# Changes to a minibinder against a Chlorella RRM domain-containing protein

The target was an RRM domain-containing protein from Chlorella.

Target sequence: MPKSSDTLLIENLSSQTRSSDIKHEMNRYGRVIDVERDIREKIALCKFKRSGDAKYAWRKADGTKMDGKSWRVEWANDKDFKFFGWKWEGADKVDRSLSRSPSRSPSRSPSPRKQKTASTDDKQANLGST

Starting binder sequence: SDIEELYRLAEEARRRGYSPEDYLRFRAIIDRLERQPESPENERIKAMALWFLDRLPNRVLDVVREAQ

Here is the predicted structure of the unmutated complex.
Amino acid sequence: MPKSSDTLLIENLSSQTRSSDIKHEMNRYGRVIDVERDIREKIALCKFKRSGDAKYAWRKADGTKMDGKSWRVEWANDKDFKFFGWKWEGADKVDRSLSRSPSRSPSRSPSPRKQKTASTDDKQANLGST
Amino acid sequence: SDIEELYRLAEEARRRGYSPEDYLRFRAIIDRLERQPESPENERIKAMALWFLDRLPNRVLDVVREAQ
């Protein structure tokens, strides 16, 4: 099953942990582009600007304790992307120029749609370098 | 709603242990949505149901596969 190179799945989240808490913590490892949380399944996606930082976070963030729970950090796969409504990187490169508003109020309903909003700030080539 | 049903079924299955019946329940939601007009919302709900099916333990999936 194909796995992302820049996006992690975080599992075993407390219901009290917000997307903004996750983003703040994961920014310790590199620049985070987007975080989206699903409270009911206690999971989140976390996309990094650079795949090297995602790899660093994958190694270091596993077991992070927050709000009484210890995180499990894995590479996201294509089904995780579909679950959250995120565009899989094997498709046309359409950065979420819009739709994924990461740091909002606690979201009970995960989904942004594939319709919009994030920017194309991720040219990949430039961001692939340190 | 179908989303709320998915989450409820997943929570029940997690508590009591996954079974081949859980496959049938998730599958029934997919099949019902297949009979409705296509829409982005229905496609998203089907993708979520497929995600739950993919989370079933391999032991359960093997039983279902052999029964087909």

All structures and all gains or losses in binding were computed, and none was checked by experiment.

## 1. Tyr7Lys and Leu61Glu

Tyr7, in the binder's first helix, hydrogen-bonded to target Asp38 and packed against Asp38, Arg40, Glu41 and Phe83. Leu61, in helix 4, had no lasting target contact. The candidate was predicted to bind far worse than its parent, the starting design, and could not be placed reliably. Losing the aromatic ring was a plausible cause, although this pair did not separate the changes.

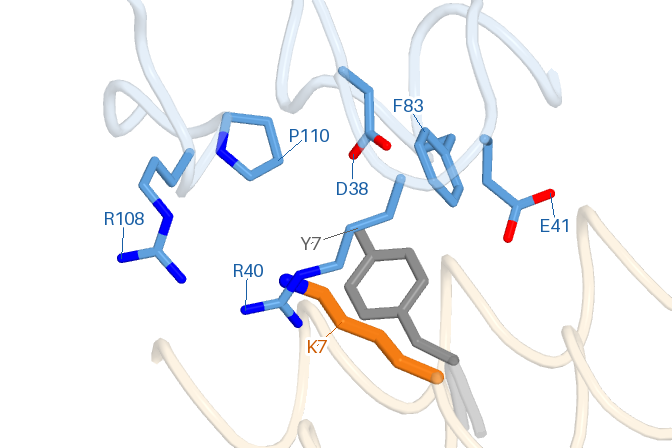
Tyr7Lys overlaid on the parent's pose near target Asp38, Arg40, Glu41 and Phe83, with the old side chain gray, the new one orange and target residues blue. Only one of the repeated predictions is pictured each time, with dashes for its possible hydrogen bonds; only those that persist from model to model count as bonds in the text.

## 2. Glu4Trp

Binder Glu4, in helix 1, formed a salt bridge with Arg40 in a target loop. Computed binding fell sharply, and no dependable binding mode emerged. Tryptophan is bulky and uncharged, so it probably could not replace the carboxylate as a partner for arginine.

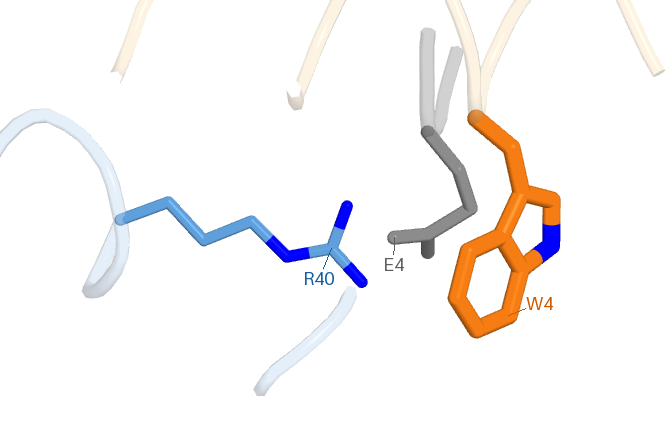
Glu4Trp overlaid on the parent's pose beside target Arg40.

## 3. Arg44Asn and Ala47Trp

In binder helix 3, Arg44 hydrogen-bonded to the backbone of target Phe83, and Ala47 rested against target Lys82. This candidate was a much poorer predicted binder, with an uncertain placement. Asparagine may have been too short to reach the backbone, or tryptophan too large for the space alanine occupied.

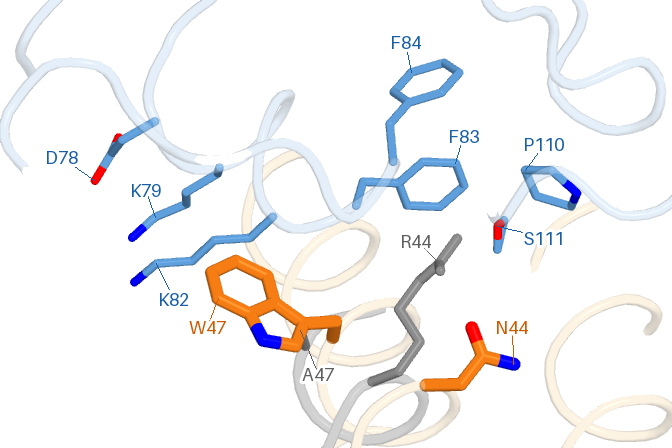
Arg44Asn and Ala47Trp overlaid on the parent's pose near target Lys79, Lys82, Phe83 and Phe84.

## 4. Tyr7Lys

Here the only change was to binder Tyr7, which lay against target Asp38, Arg40, Glu41 and Phe83. It was predicted to weaken binding greatly, and the complex was again unresolved. The lysine was therefore sufficient for a large loss without Leu61Glu. Although it could in principle pair with the nearby acids, its flexible chain probably could not reproduce the ring's broad packing.

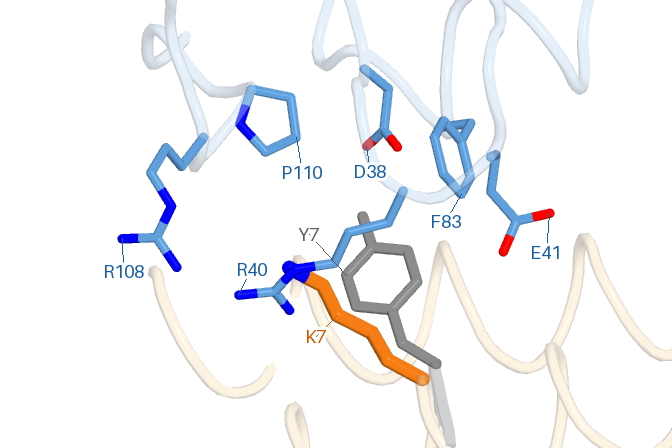
Tyr7Lys overlaid on the parent's pose among target Asp38, Arg40, Glu41 and Phe83.

## 5. Leu9Val and Glu38Pro

Neither binder Leu9, in helix 1, nor binder Glu38, in a loop, touched the target consistently. The candidate was predicted to bind far better and became the parent. The new residues also stayed off the interface, but binder Arg14 gained a hydrogen bond to the backbone of target Arg40. Proline may have stiffened the loop, or valine adjusted helix packing; neither could be credited individually.

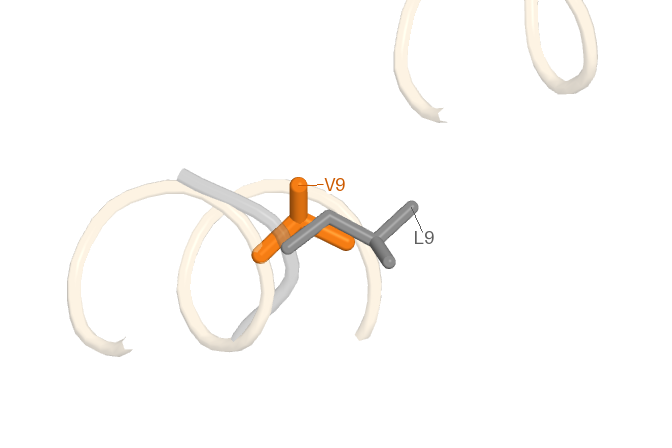
Leu9Val, with no target residue near enough to be shown.

## 6. Tyr7Arg and Phe52Tyr

In the new parent, Tyr7 hydrogen-bonded to target Asp38 and packed against Asp38, Arg40 and Glu41. Phe52, in helix 3, lay against target Glu41 and Phe83. Computed binding went down steeply. Tyr52 preserved its packing and added a hydrogen bond to Glu41, whereas Arg7 lost Asp38 and Glu41 and set its positive charge beside Arg40. Losing Tyr7, perhaps compounded by repulsion, was the likelier cause, but Phe52Tyr was not tested alone.

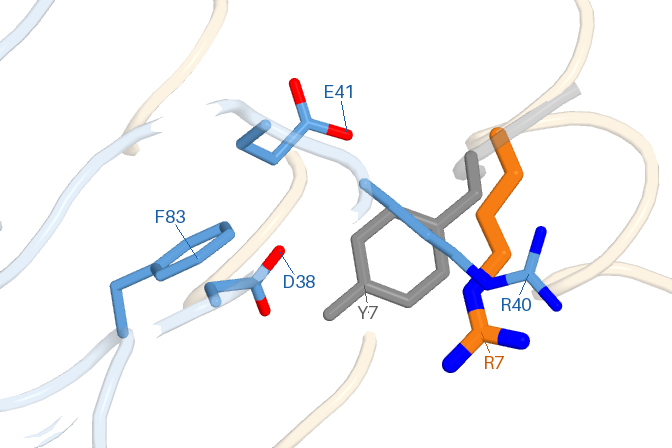
Tyr7Arg near target Asp38, Arg40, Glu41 and Phe83.

## 7. Arg55Tyr

Binder Arg55, in helix 3, formed a salt bridge with Glu11 on a target strand. The candidate was predicted to bind much worse, and its position on the target was uncertain. The likely reason was that neutral tyrosine could not supply the charge that complemented the glutamate.

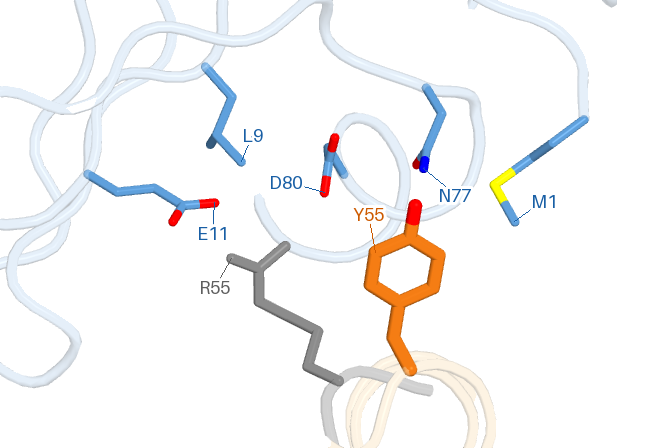
Arg55Tyr overlaid on the parent's pose near target Leu9, Glu11, Asn77 and Asp80.

## 8. Ala10Asn and Met48Leu

Binder Ala10, in helix 1, only grazed target Glu41, while Met48, in helix 3, packed against target Phe83. Together the changes were predicted to weaken binding severely, leaving no reliable complex. Asparagine is larger than alanine and less suited to a helix, and branched leucine may fit an aromatic ring less readily than flexible methionine. Either could have contributed.

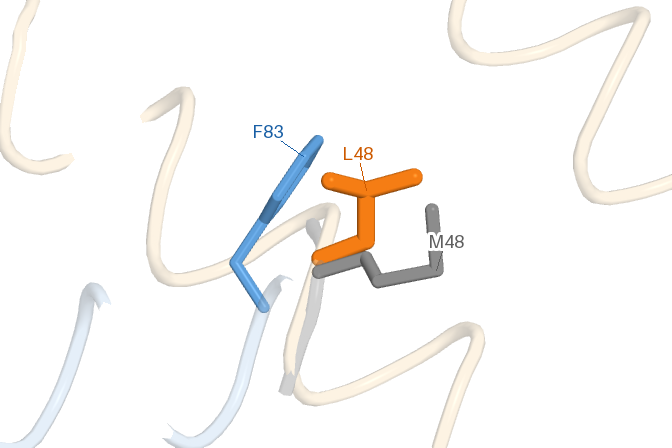
Met48Leu overlaid on the parent's pose beside target Phe83.

## 9. Tyr7Lys

This change was now made in the parent carrying Val9 and Pro38, where Tyr7 contacted target Asp38, Arg40 and Glu41. Computed binding again dropped a long way, with no trustworthy placement. The improved background apparently did not relieve the dependence on tyrosine.

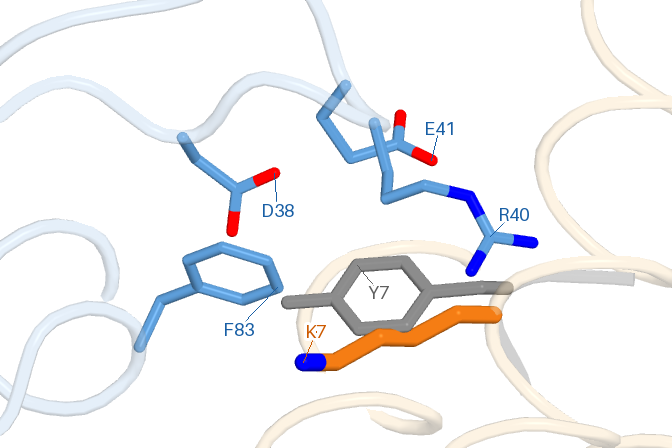
Tyr7Lys overlaid on the parent's pose beside target Asp38, Arg40, Glu41 and Phe83.

## 10. Phe52Glu

The ring of binder Phe52 packed against target Glu41 and Phe83. The candidate was a far poorer predicted binder and could not be positioned with confidence. Glutamate probably both removed nonpolar contact with Phe83 and brought a repelling charge toward Glu41.

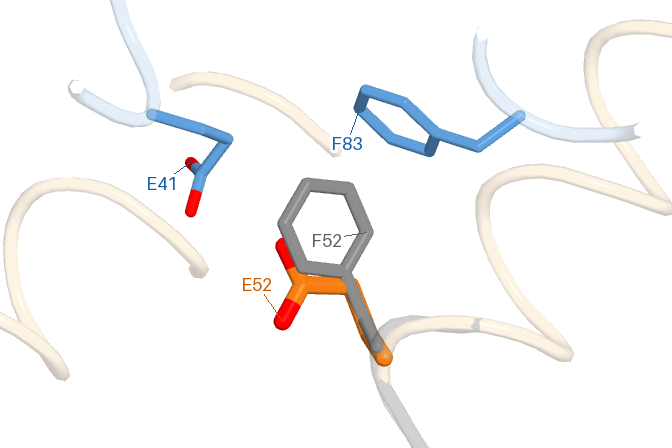
Phe52Glu overlaid on the parent's pose next to target Glu41 and Phe83.

## 11. Met48Leu and Trp51Tyr

Binder Met48 touched target Phe83. Trp51, a helical turn away, packed against target Glu41, Ile43, Lys79 and Phe83 and hydrogen-bonded to Asp80. The pair was predicted to bind much worse, and its binding mode was doubtful. Tyrosine's smaller ring may have failed to span that site or reach Asp80. However, Met48Leu also appeared in candidate 8 and could have contributed to both losses.

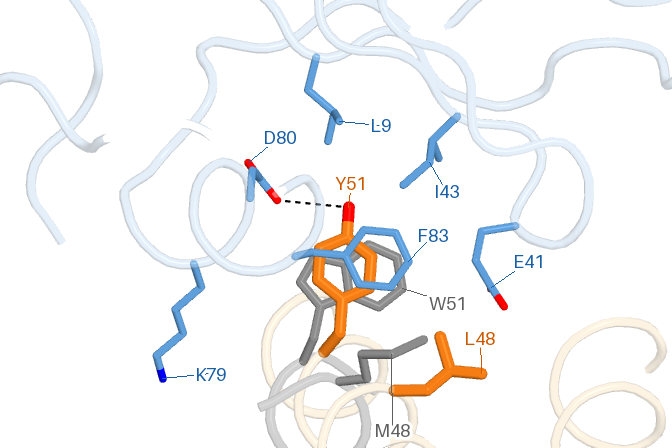
Met48Leu and Trp51Tyr near target Glu41, Ile43, Lys79, Asp80 and Phe83.

## 12. Tyr7Asn and Ala10Arg

Binder Tyr7 lay against target Asp38, Arg40 and Glu41, and Ala10 sat at the fringe of Glu41. Computed binding went down heavily, and no credible arrangement was found. Asparagine can form hydrogen bonds but lacks tyrosine's reach and flat surface, which may explain the loss. Crowding by Arg10 could not be excluded.

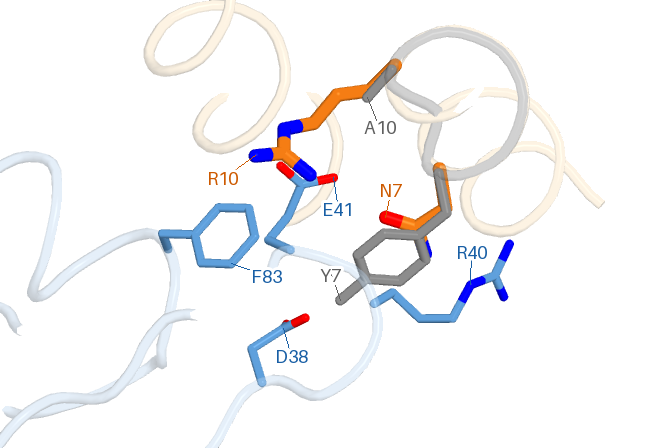
Tyr7Asn and Ala10Arg overlaid on the parent's pose near target Asp38, Arg40, Glu41 and Phe83.

## 13. Tyr7Asp and Arg8Gln

Binder Tyr7 hydrogen-bonded to target Asp38 and packed across the Asp38 to Glu41 stretch, while neighboring Arg8 brushed target Arg40. The changes were predicted to weaken binding greatly. Asp7 packed against Arg40 and formed a salt bridge with it but lost Asp38 and Glu41, and Gln8 made no lasting contact. Binder Arg44 gained a hydrogen bond to the backbone of target Phe84. These additions apparently could not replace the tyrosine, though Gln8's share was unknown.

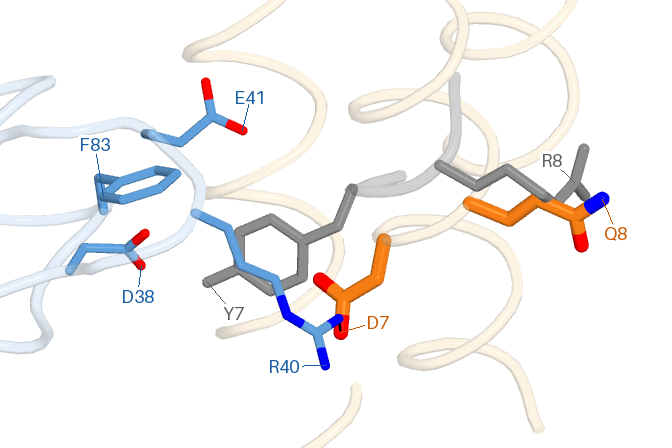
Tyr7Asp and Arg8Gln near target Asp38, Arg40, Glu41 and Phe83.

## 14. Arg44Asp

Binder Arg44 hydrogen-bonded to the backbone of target Phe83. The candidate was a much poorer predicted binder, with no well-defined placement. Like the asparagine in candidate 3, aspartate was probably too short, and it also cannot donate a hydrogen bond to a backbone carbonyl.

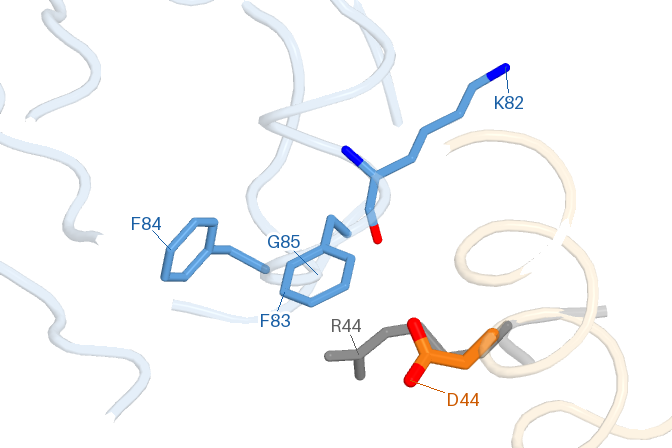
Arg44Asp overlaid on the parent's pose near target Lys82, Phe83, Phe84 and Gly85.

## 15. Ile3Leu

Ile3, near the start of binder helix 1, had no persistent target contact. The change was predicted to strengthen binding and was carried forward. Leu3 also stayed clear of the target. Elsewhere, binder Arg44 gained packing against target Phe84, and binder Arg14 lost its hydrogen bond to the Arg40 backbone. Leucine's greater preference for helices may have helped, but the contacts gave no clear explanation.

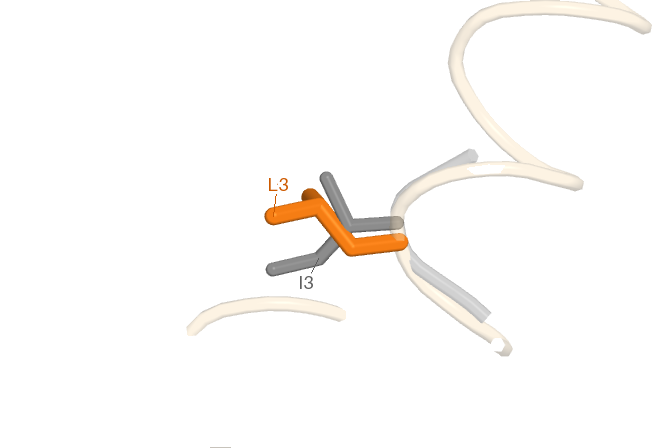
Ile3Leu, with the old binder overlaid on the new pose and no target residue close enough to show.

## 16. Leu53Ile

Binder Leu53 lay in helix 3 without consistently touching the target. Computed binding was essentially unchanged, so the parent was retained. Ile53 made no lasting contact either, although the binder shifted on the target and Trp51 lost its packing against target Glu41. The position apparently tolerated a similar nonpolar residue.

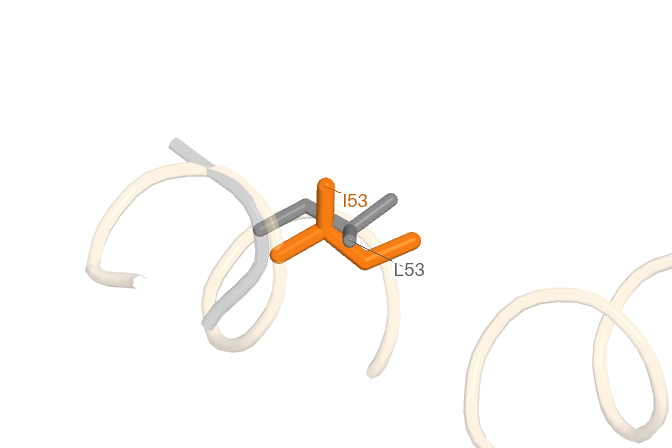
Leu53Ile, with no target residue within drawing range.

## 17. Leu53Ile and Arg59Lys

Neither Leu53 nor Arg59, in binder helix 4, engaged the target steadily. This candidate was a better predicted binder and replaced the parent. The binder shifted, but both new residues remained off the interface. Because Leu53Ile alone had been neutral, the gain probably required Lys59, by itself or together with Ile53. The contacts did not reveal why.

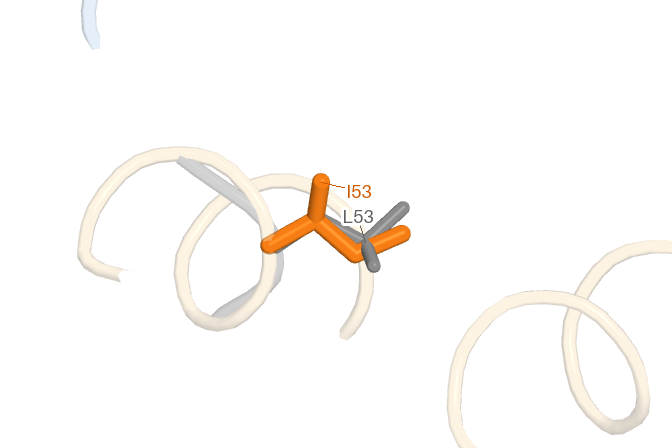
Leu53Ile, with the old binder overlaid on the new pose and no target residue near enough to draw.

## Final design and what the predictions favor

Candidate 17 was the best overall, combining Ile3Leu, Leu9Val, Glu38Pro, Leu53Ile and Arg59Lys. It was predicted to bind far better than the starting design, and its interface was modelled with confidence.

Final binder sequence: SDLEELYRVAEEARRRGYSPEDYLRFRAIIDRLERQPPSPENERIKAMALWFIDRLPNKVLDVVREAQ

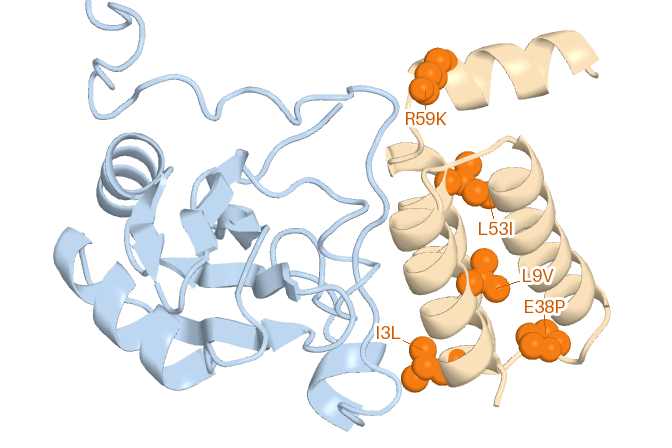
The final complex, with the target pale blue, the binder pale orange and side chains that differ from the start as orange spheres.

On binder helix 1, the predictions favor tyrosine at position 7, hydrogen-bonding to target Asp38 and packing against Arg40, and an acid at position 4 to pair with Arg40. In the final model, binder Glu11 also paired with Arg40, and binder Arg14 with target Glu41, despite lying near the like-charged Lys42.

On helix 3, they favor keeping the nonpolar cluster of Met48, Trp51 and Phe52 around target Phe83, with Trp51 also reaching Ile43 and Asp80. Around it belong a long hydrogen-bond donor at 44 for the Phe83 backbone and a positive charge at 55 for target Glu11. Small Ala47 rested against target Lys82, and Asp54 paired with target Lys79. Positions 47, 48 and 51 were changed only in pairs, so their individual requirements are less certain, and 11, 14 and 54 were never varied.

The predictions argue against trading Tyr7 for a charged or small polar residue, placing an acid at 44 or 52, or replacing the charges at 4 and 55 with aromatic rings. Every computed gain came from positions without steady target contact, which favors preserving the binding face and adjusting the scaffold behind it.